Nanobody design against an Agarivorans DUF413 protein

The target is a DUF413 domain-containing protein from Agarivorans.

Target sequence: MIIDFRFGNKRFYDDKRFKHGFRKSGDFTLLEAELLSLYGETMRAIDAGELLPEGNQEQRFLLVCSQQLEPESKLEKLWMKYKKLAQTRRRFHTLHSRCKSTTDNFENEDETFITEDD

Starting nanobody, numbered sequentially: QLQLVESGGGLVQPGGSLRLSCEASGFTSNILFMGWYRQAPGKQRELVAFILGNGRTGYADSVKGRFTISRDNAKNTVYLQMNSLRPEDTAIYYCAALYYESGEVYDYWGKGTPVTVSS

The two are predicted to dock like this:
């Protein structure tokens, strides 16, 4: 149980990058998905500079988000994992780089011959 | 020996300005967080503004647009420019630094500098 980290004031979702939720995405364990849902809004708000940290755990979390410390706690590792995955999905624009390559991505980039991935 | 020394507090009229300074002595370049906290009588100490080693800043909603934190890296000094002061800004203002090395957390606090905003 994480005692000195505030629950979000609402459950955290990311419908654009994880449209079926964190649990069913295949990227997160059951515990990770629950922690994201419960703490994700606070984690997002601190990372975005919308909420000041309270207490040592939240202060450390801010420093990890700002790349001044390596992640160590479960929430720190989880949030950095989420951000990396969210950034990767946004960078590819379509998520089809793991499927077939027949989407209308950037067109001039190689949409052939990488069609055998499943 | 690691020390934080605040200065610049005082008595000021509502609407006035003060500039607080926090000089960090004995620290290496591993100060990753410096912040200003304040504590009004009967209240808990609260973070007002911070600046990270990479220059990122953050502010409490109650002071956004009125207070500005800045850093002089050559002198390891952090400033808090407080404009448009209000009576509710009256508090003792403390400088704090978080120093991290090899996974250990070290908290350092100044003695505080009082700020009174009163007509």
């Amino acid at each position: 149980m994480i005692i000195d980290f505030r629950f979000g004031n609402k459950r955290f979702y990311d419908d654009k990058r994880f449209k079926h939720g964190f649990r069913k995405s295949g990227d997160f364990t059951l515990l990770e998905a629950e922690l994201l849902s419960l703490y994700g809004e606070t984690m997002r708000a601190i990372d975005a500079g919308e909420l000041l940290p309270e207490g040592n755990q939240e202060q450390r979390f801010l420093l990890v988000c700002s790349q001044q410390l390596e992640p160590e706690s479960k929430l720190e590792k989880l949030w950095m994992k989420y951000k990396k995955l969210a950034q990767t999905r946004r960078r590819f624009h379509t998520l089809h780089s793991r499927c077939k390559s027949t989407t209308d991505n950037f067109e001039n980039e190689d949409e052939t011959f990488i069609t055998e991935d499943d | 020996q690691l020390q934080l020394v605040e200065s610049g507090g005082g008595l000021v009229q509502p609407g006035g300005s003060l500039r607080l300074s926090c000089e960090a002595s004995g620290f290496t370049s591993n100060i990753l967080f410096m912040g200003w906290y304040r504590q009004a009588p009967g209240k808990q100490r609260e973070l007002v503004a911070f600046i990270l080693g990479n220059g990122r800043t953050g502010y409490a909603d109650s002071v956004k647009g009125r207070f500005t934190i800045s850093r002089d890296n050559a002198k390891n000094t952090v400033y808090l420019q407080m404009n448009s002061l209000r009576p509710e800004d009256t508090a003792i203002y403390y400088c704090a630094a978080l120093y991290y090395e090899s996974g250990e957390v070290y908290d350092y606090w100044g003695k505080g500098t009082p700020v009174t905003v009163s007509s």

All structures and binding outcomes here are computed predictions, with no measurements behind them.

The binder's Tyr100, in CDR3, rests against target Leu69, while its Gly53 and Tyr59 graze target Gln68 and Leu52, respectively. True or false: G53E+Y59R+Y100F would cost the binder some binding. True; predicted binding falls, and no reliable bound arrangement emerges. The new charges or the missing hydroxyl at position 100 could be responsible, but their effects cannot be separated.

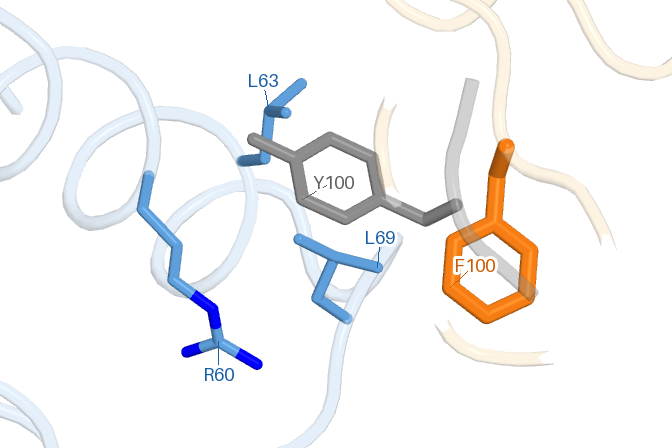
Y100F near target Arg60, Leu63 and Leu69, with the old side chain gray, the new one orange and target residues blue. The close-ups each come from a single predicted structure, whose polar contacts are dashed; the text follows the consensus of the predictions, so the two can differ.

The binder's Leu32, in CDR1, lies against target Leu63, Gln68 and Leu69, its Asn54 hydrogen-bonds to the backbone of target Ser66, and its Tyr100 meets target Leu69. What happens to binding with L32D+N54D+Y100H? It is predicted to weaken, and the variant cannot be placed with confidence. Burying aspartate among leucines is a plausible cost, though any of the substitutions may contribute.

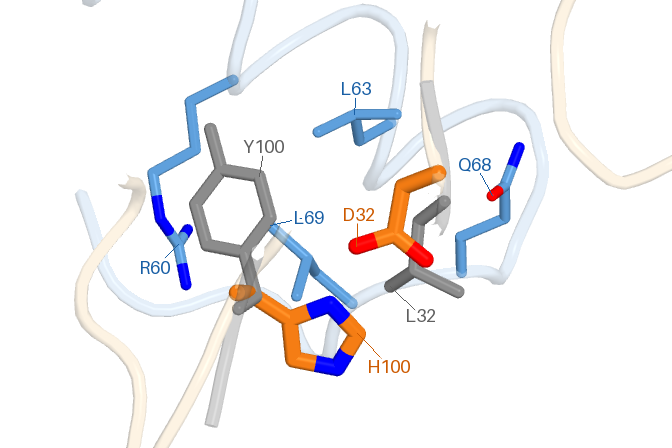
L32D and Y100H beside target Arg60, Leu63, Gln68 and Leu69.

The binder's own Leu52, in CDR2, brushes target Leu63, Ser66 and Gln68. Could L52Y weaken the interaction? Yes, the prediction is that it does. The variant's contacts are uncertain, but a long, rigid aromatic side chain may not fit where leucine does.

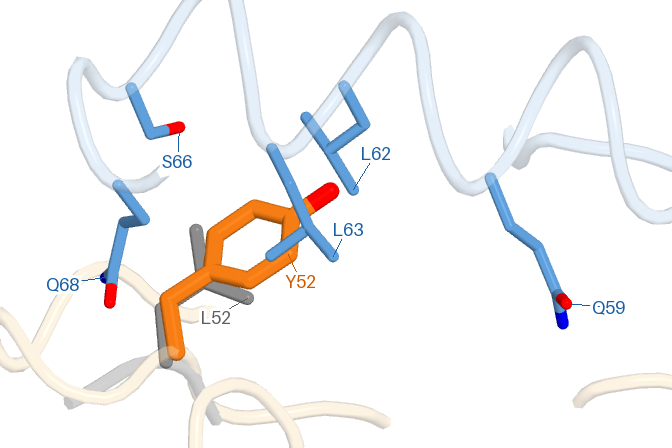
L52Y, overlaid on the parent's pose, near target Leu62, Leu63, Ser66 and Gln68.

In CDR2, Phe50 presses on target Leu52 and Leu62, Asn54 bonds to the target's Ser66 backbone, and Tyr59 skims target Leu52. In which direction does F50M+N54E+Y59K push binding? Downward, as modelled, with no dependable placement on the target. Losing a broad ring against the leucines may hurt, as may losing asparagine's hydrogen-bond donor.

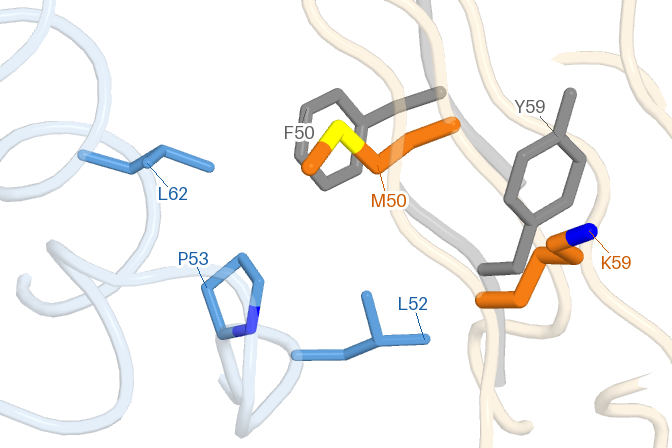
F50M and Y59K with target Leu52, Pro53 and Leu62.

N54D alone swaps the binder amide that bonds to target Ser66 for a carboxylate of similar size. What is its effect on complex formation? Complex formation is predicted to be disfavored, and the bound geometry is unresolved. Aspartate's side chain cannot donate a hydrogen bond to a backbone carbonyl, which may explain the loss.

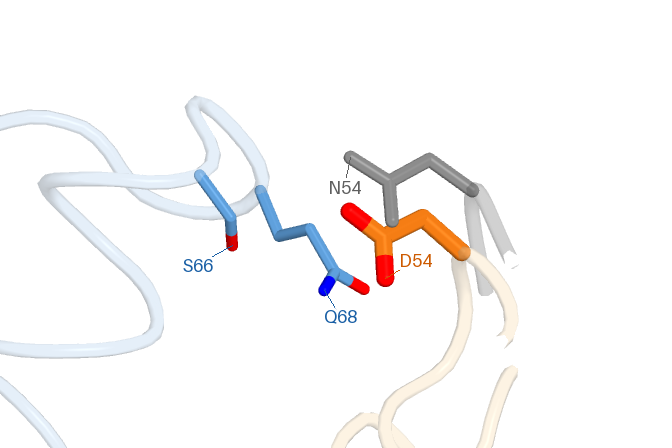
N54D beside target Ser66 and Gln68.

Tyr99, in CDR3, has no lasting contact with the target. True or false: Y99Q would cost the binder some binding. False; predicted binding improves greatly, and this variant becomes the parent sequence. Gln99 makes no steady contact either. Elsewhere, binder Phe50 gains packing against target Pro53, binder Asn54 against target Gln68, and binder Tyr100 against target Arg60, while binder Arg56 loses its bond to the target's Ile46 backbone. The benefit seems indirect, perhaps through how CDR3 settles.

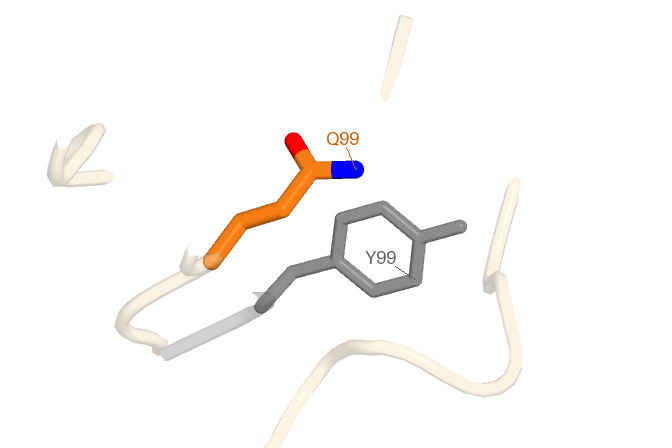
Y99Q, with no target residue near enough to draw.

The binder's Arg56, in CDR2, hydrogen-bonds to target Ser66 and the backbone of target Asp47. What happens if we go with R56K? Predicted binding gets much weaker, with no trustworthy placement. Lysine keeps the charge, so arginine's reach and its flat group of several donors are probably what matter.

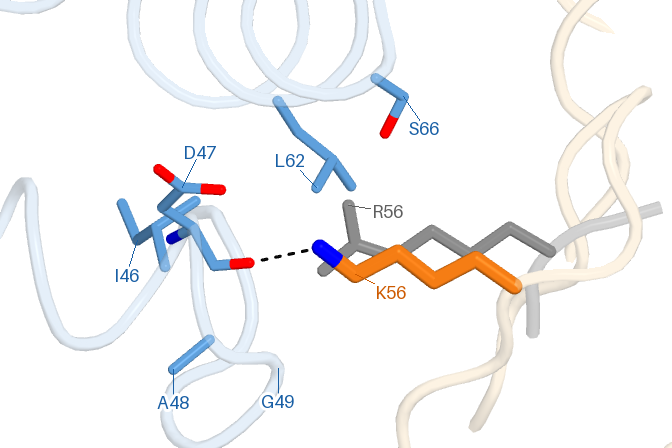
R56K among target Ile46, Asp47, Leu62 and Ser66.

Binder Met34 has no steady target contact, binder Gly53 makes a backbone hydrogen bond with target Gln68, and binder Asp107 grazes target Asn56. Could M34V+G53A+D107E weaken the interaction? Unlikely; it is predicted to strengthen it, and all three join Y99Q in the parent sequence. Ala53 only brushes target Gln68, Val34 and Glu107 have no steady partners, and binder Tyr100 leaves target Arg60. These contacts do not explain the gain, and no single substitution can take the credit.

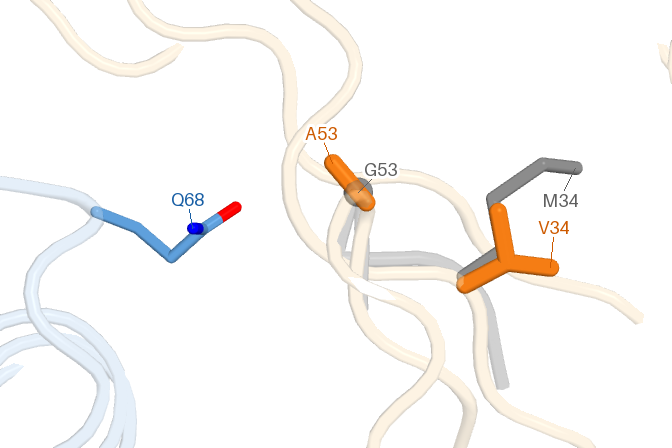
G53A and M34V, shown with target Gln68.

The binder's Ala53 now sits just within reach of target Gln68. In which direction does A53L push binding? Downward, in the prediction. Binder Leu53 and Leu32 gain backbone hydrogen bonds with target Gln68, and binder Val105 meets target Leu69. However, binder Asn54 loses its bond to target Ser66 and its packing against Gln68, and binder Tyr100 leaves target Leu63. The extra bulk may displace more useful contacts.

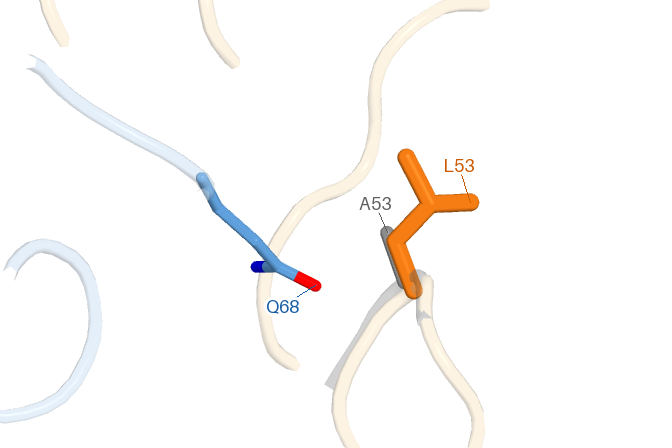
A53L next to target Gln68.

Binder Ala53 lightly touches target Gln68, while binder Gln99 and Glu107 lack steady partners. How does A53G+Q99Y+E107D affect complex formation? It is predicted to be strongly disfavored, although contacts at these positions hardly change. This variant is the starting nanobody with only M34V, so that substitution alone seems unable to sustain the gains. The drop fits the earlier benefit of Gln99.

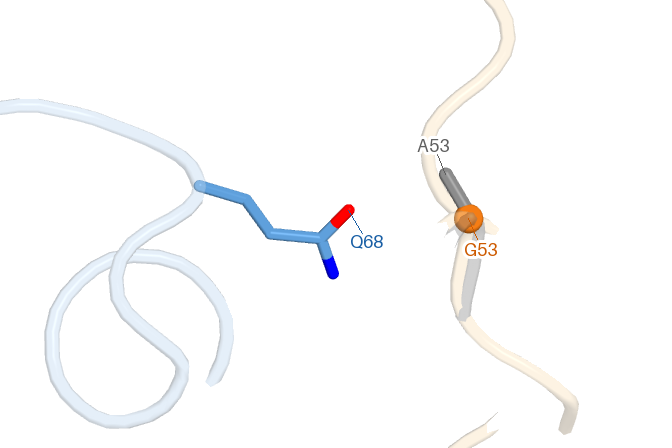
A53G next to target Gln68.

Phe33, in CDR1, makes only glancing contact with target Pro53, Gln59 and Leu62. True or false: F33V would cost the binder some binding. True; the computed loss is large, and no clear binding mode remains. The ring may fill space or brace the neighboring loops in a way that the smaller valine cannot.

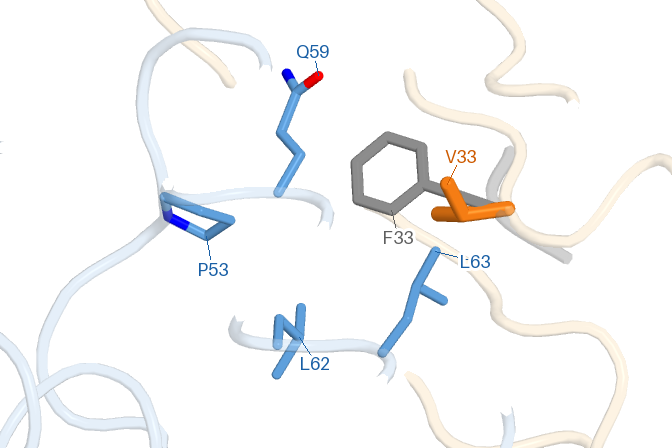
F33V facing target Pro53, Gln59, Leu62 and Leu63.

Binder Asn54 bonds to the target's Ser66 backbone and engages target Gln68 through both packing and a backbone hydrogen bond. What happens with N54T? Modelled binding gets weaker. Thr54 keeps only the packing. Binder Arg56 loses its bond to target Ser66, and binder Leu52 and Tyr100 leave target Leu63, while binder Leu32 and Val105 pick up target Gln68 and Leu69, respectively. Threonine is probably too short to reproduce the amide's bond.

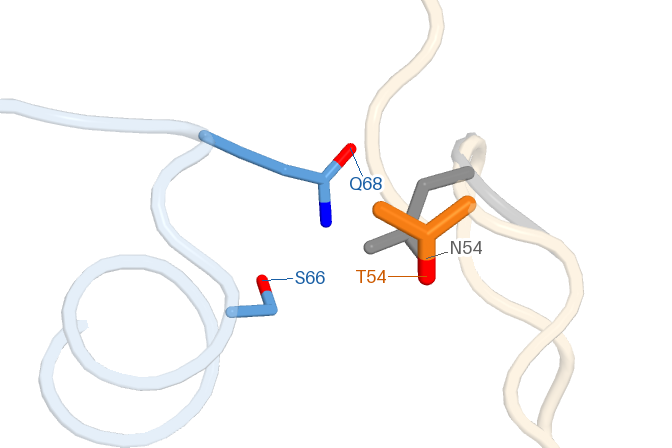
N54T beside target Ser66 and Gln68.

Binder Leu32 covers target Leu63 and Leu69, binder Asn54 holds target Ser66 and Gln68, and binder Arg56 bonds to target Ile46, Asp47 and Ser66. Could L32N+N54Q+R56S weaken the interaction? Yes, it is expected to weaken it severely, and the variant finds no convincing fit. Hydrophobic packing and hydrogen bonding probably suffer together, since asparagine is polar and serine lacks arginine's reach.

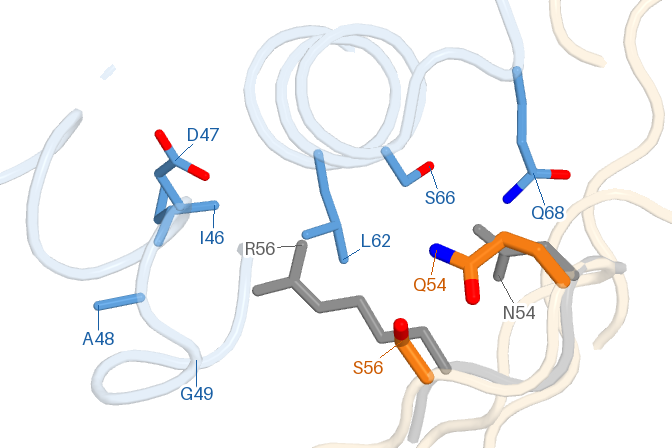
R56S and N54Q near target Ile46, Asp47, Ser66 and Gln68.

The binder's Tyr100 spans target Leu63 and Leu69. In which direction does Y100L push binding? The predicted direction is downward. Leu100 reaches only target Leu69, where binder Val105 joins it, and binder Asn54 loses its backbone bond with target Gln68. Hydrophobicity alone seems insufficient; the tyrosine ring probably covers this patch better.

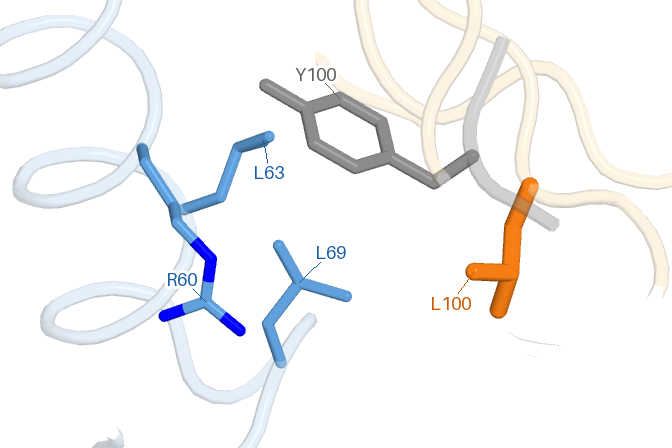
Y100L with target Arg60, Leu63 and Leu69.

Binder Leu32 and Tyr100 both rest on target Leu63 and Leu69, and binder Phe33 skims target Pro53, Gln59 and Leu62. What does L32Q+F33N+Y100R do to complex formation? It is predicted to be strongly disfavored, and the new contacts cannot be assigned reliably. Polar and charged side chains probably suit this leucine-rich surface poorly, though each substitution's share of the loss is unknown.

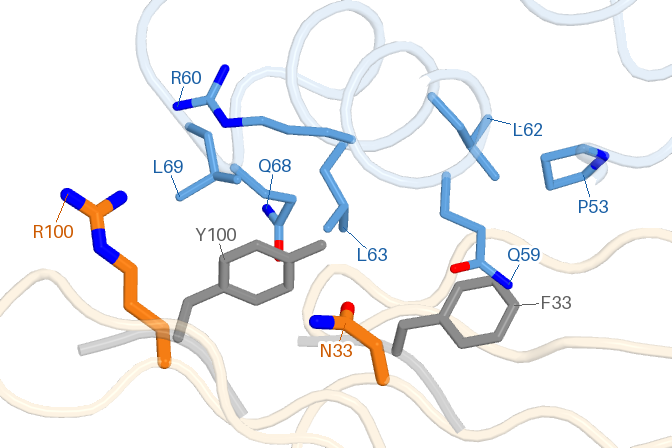
Y100R and F33N, overlaid on the parent's pose, near target Pro53, Gln59, Leu62, Leu63 and Leu69.

The binder's Tyr59, in CDR2, makes light contact with target Leu52. True or false: Y59F would cost the binder some binding. False; predicted binding is about the same, and the parent sequence keeps its tyrosine. Phe59 grazes target Leu52 just as before, so the hydroxyl appears to contribute little.

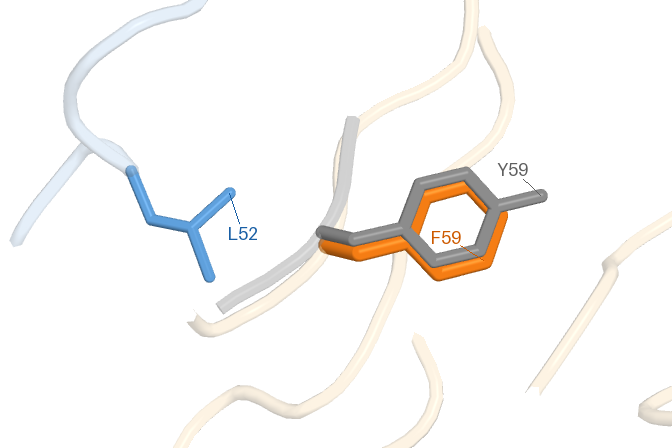
Y59F beside target Leu52.

Binder Val34 has no steady partner, binder Ala53 grazes target Gln68, and binder Tyr100 lies across target Leu63 and Leu69. What happens to binding with V34M+A53R+Y100L? It is predicted to get much weaker. Met34 and Arg53 add no contacts, the shifts seen with Y100L recur, and binder Phe50 also loses target Pro53. The drop exceeds that of Y100L alone, suggesting a further cost from V34M, A53R or both.

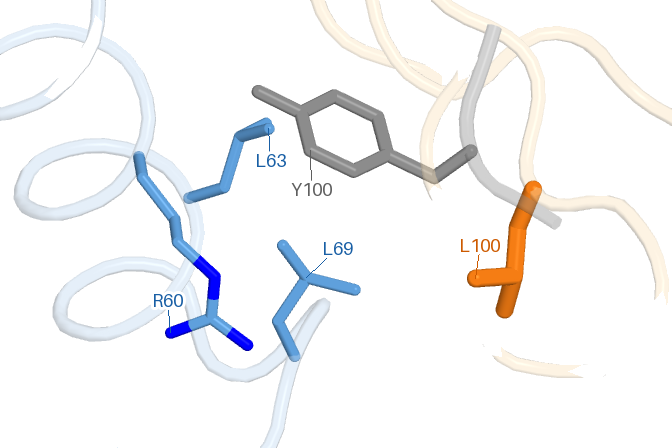
Y100L near target Arg60, Leu63 and Leu69.

In CDR3, Gln99 and Ser102 have no lasting target contacts, while Tyr100 covers target Leu63 and Leu69. Could Q99S+Y100L+S102R weaken the interaction? Yes, computed binding declines. Ser99 and Arg102 find no steady partners, and Leu100 only brushes target Leu69, against which binder Val105 now settles. Binder Phe50 leaves target Pro53, binder Leu52 leaves target Leu63, and binder Asn54 loses its bond to target Ser66. Y100L may account for much of the loss, since it is unfavorable alone; the effects of the other two remain unclear.

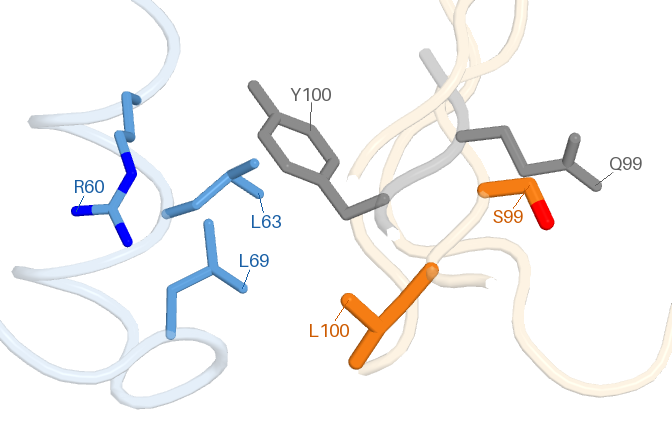
Y100L and Q99S with target Arg60, Leu63 and Leu69.

The best design overall carries M34V+G53A+Y99Q+D107E. It is predicted to bind far better than the starting nanobody, with moderate confidence in the modelled interface.

Final sequence: QLQLVESGGGLVQPGGSLRLSCEASGFTSNILFVGWYRQAPGKQRELVAFILANGRTGYADSVKGRFTISRDNAKNTVYLQMNSLRPEDTAIYYCAALQYESGEVYEYWGKGTPVTVSS

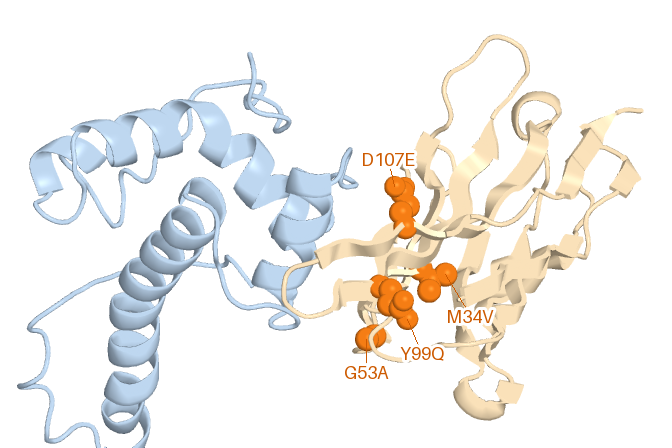
The final complex, with the target pale blue, the binder pale orange and the side chains that differ from the start as orange spheres.

The predictions favor a binder that covers the target's leucines with hydrophobic side chains of the right shape. Binder Leu32 and Tyr100 cover target Leu63 and Leu69, binder Leu52 fits against target Leu62 and Leu63, and binder Leu47 and Phe50 lie on target Leu52 and Pro53, with Phe50 also reaching Leu62. Binder Phe33 matters despite its light contacts. Around this patch, the predictions favor well-placed hydrogen bonds: from binder Asn54 to the target's Ser66 backbone, from binder Arg56 to target Ser66 and the Ile46 and Asp47 backbones, and from binder Tyr37 to target Gln59, which binder Leu98 also touches. Glutamine is strongly preferred to tyrosine at binder position 99, apparently indirectly, and Val34, Ala53 and Glu107 help as a set.

In the binder, the predictions argue against extra bulk at positions 52 and 53, smaller aliphatic side chains in place of the rings at 33 and 100, and even close substitutes for Asn54 or Arg56. Polar or charged residues over the target's leucines also look unfavorable, although they appear only in combined substitutions.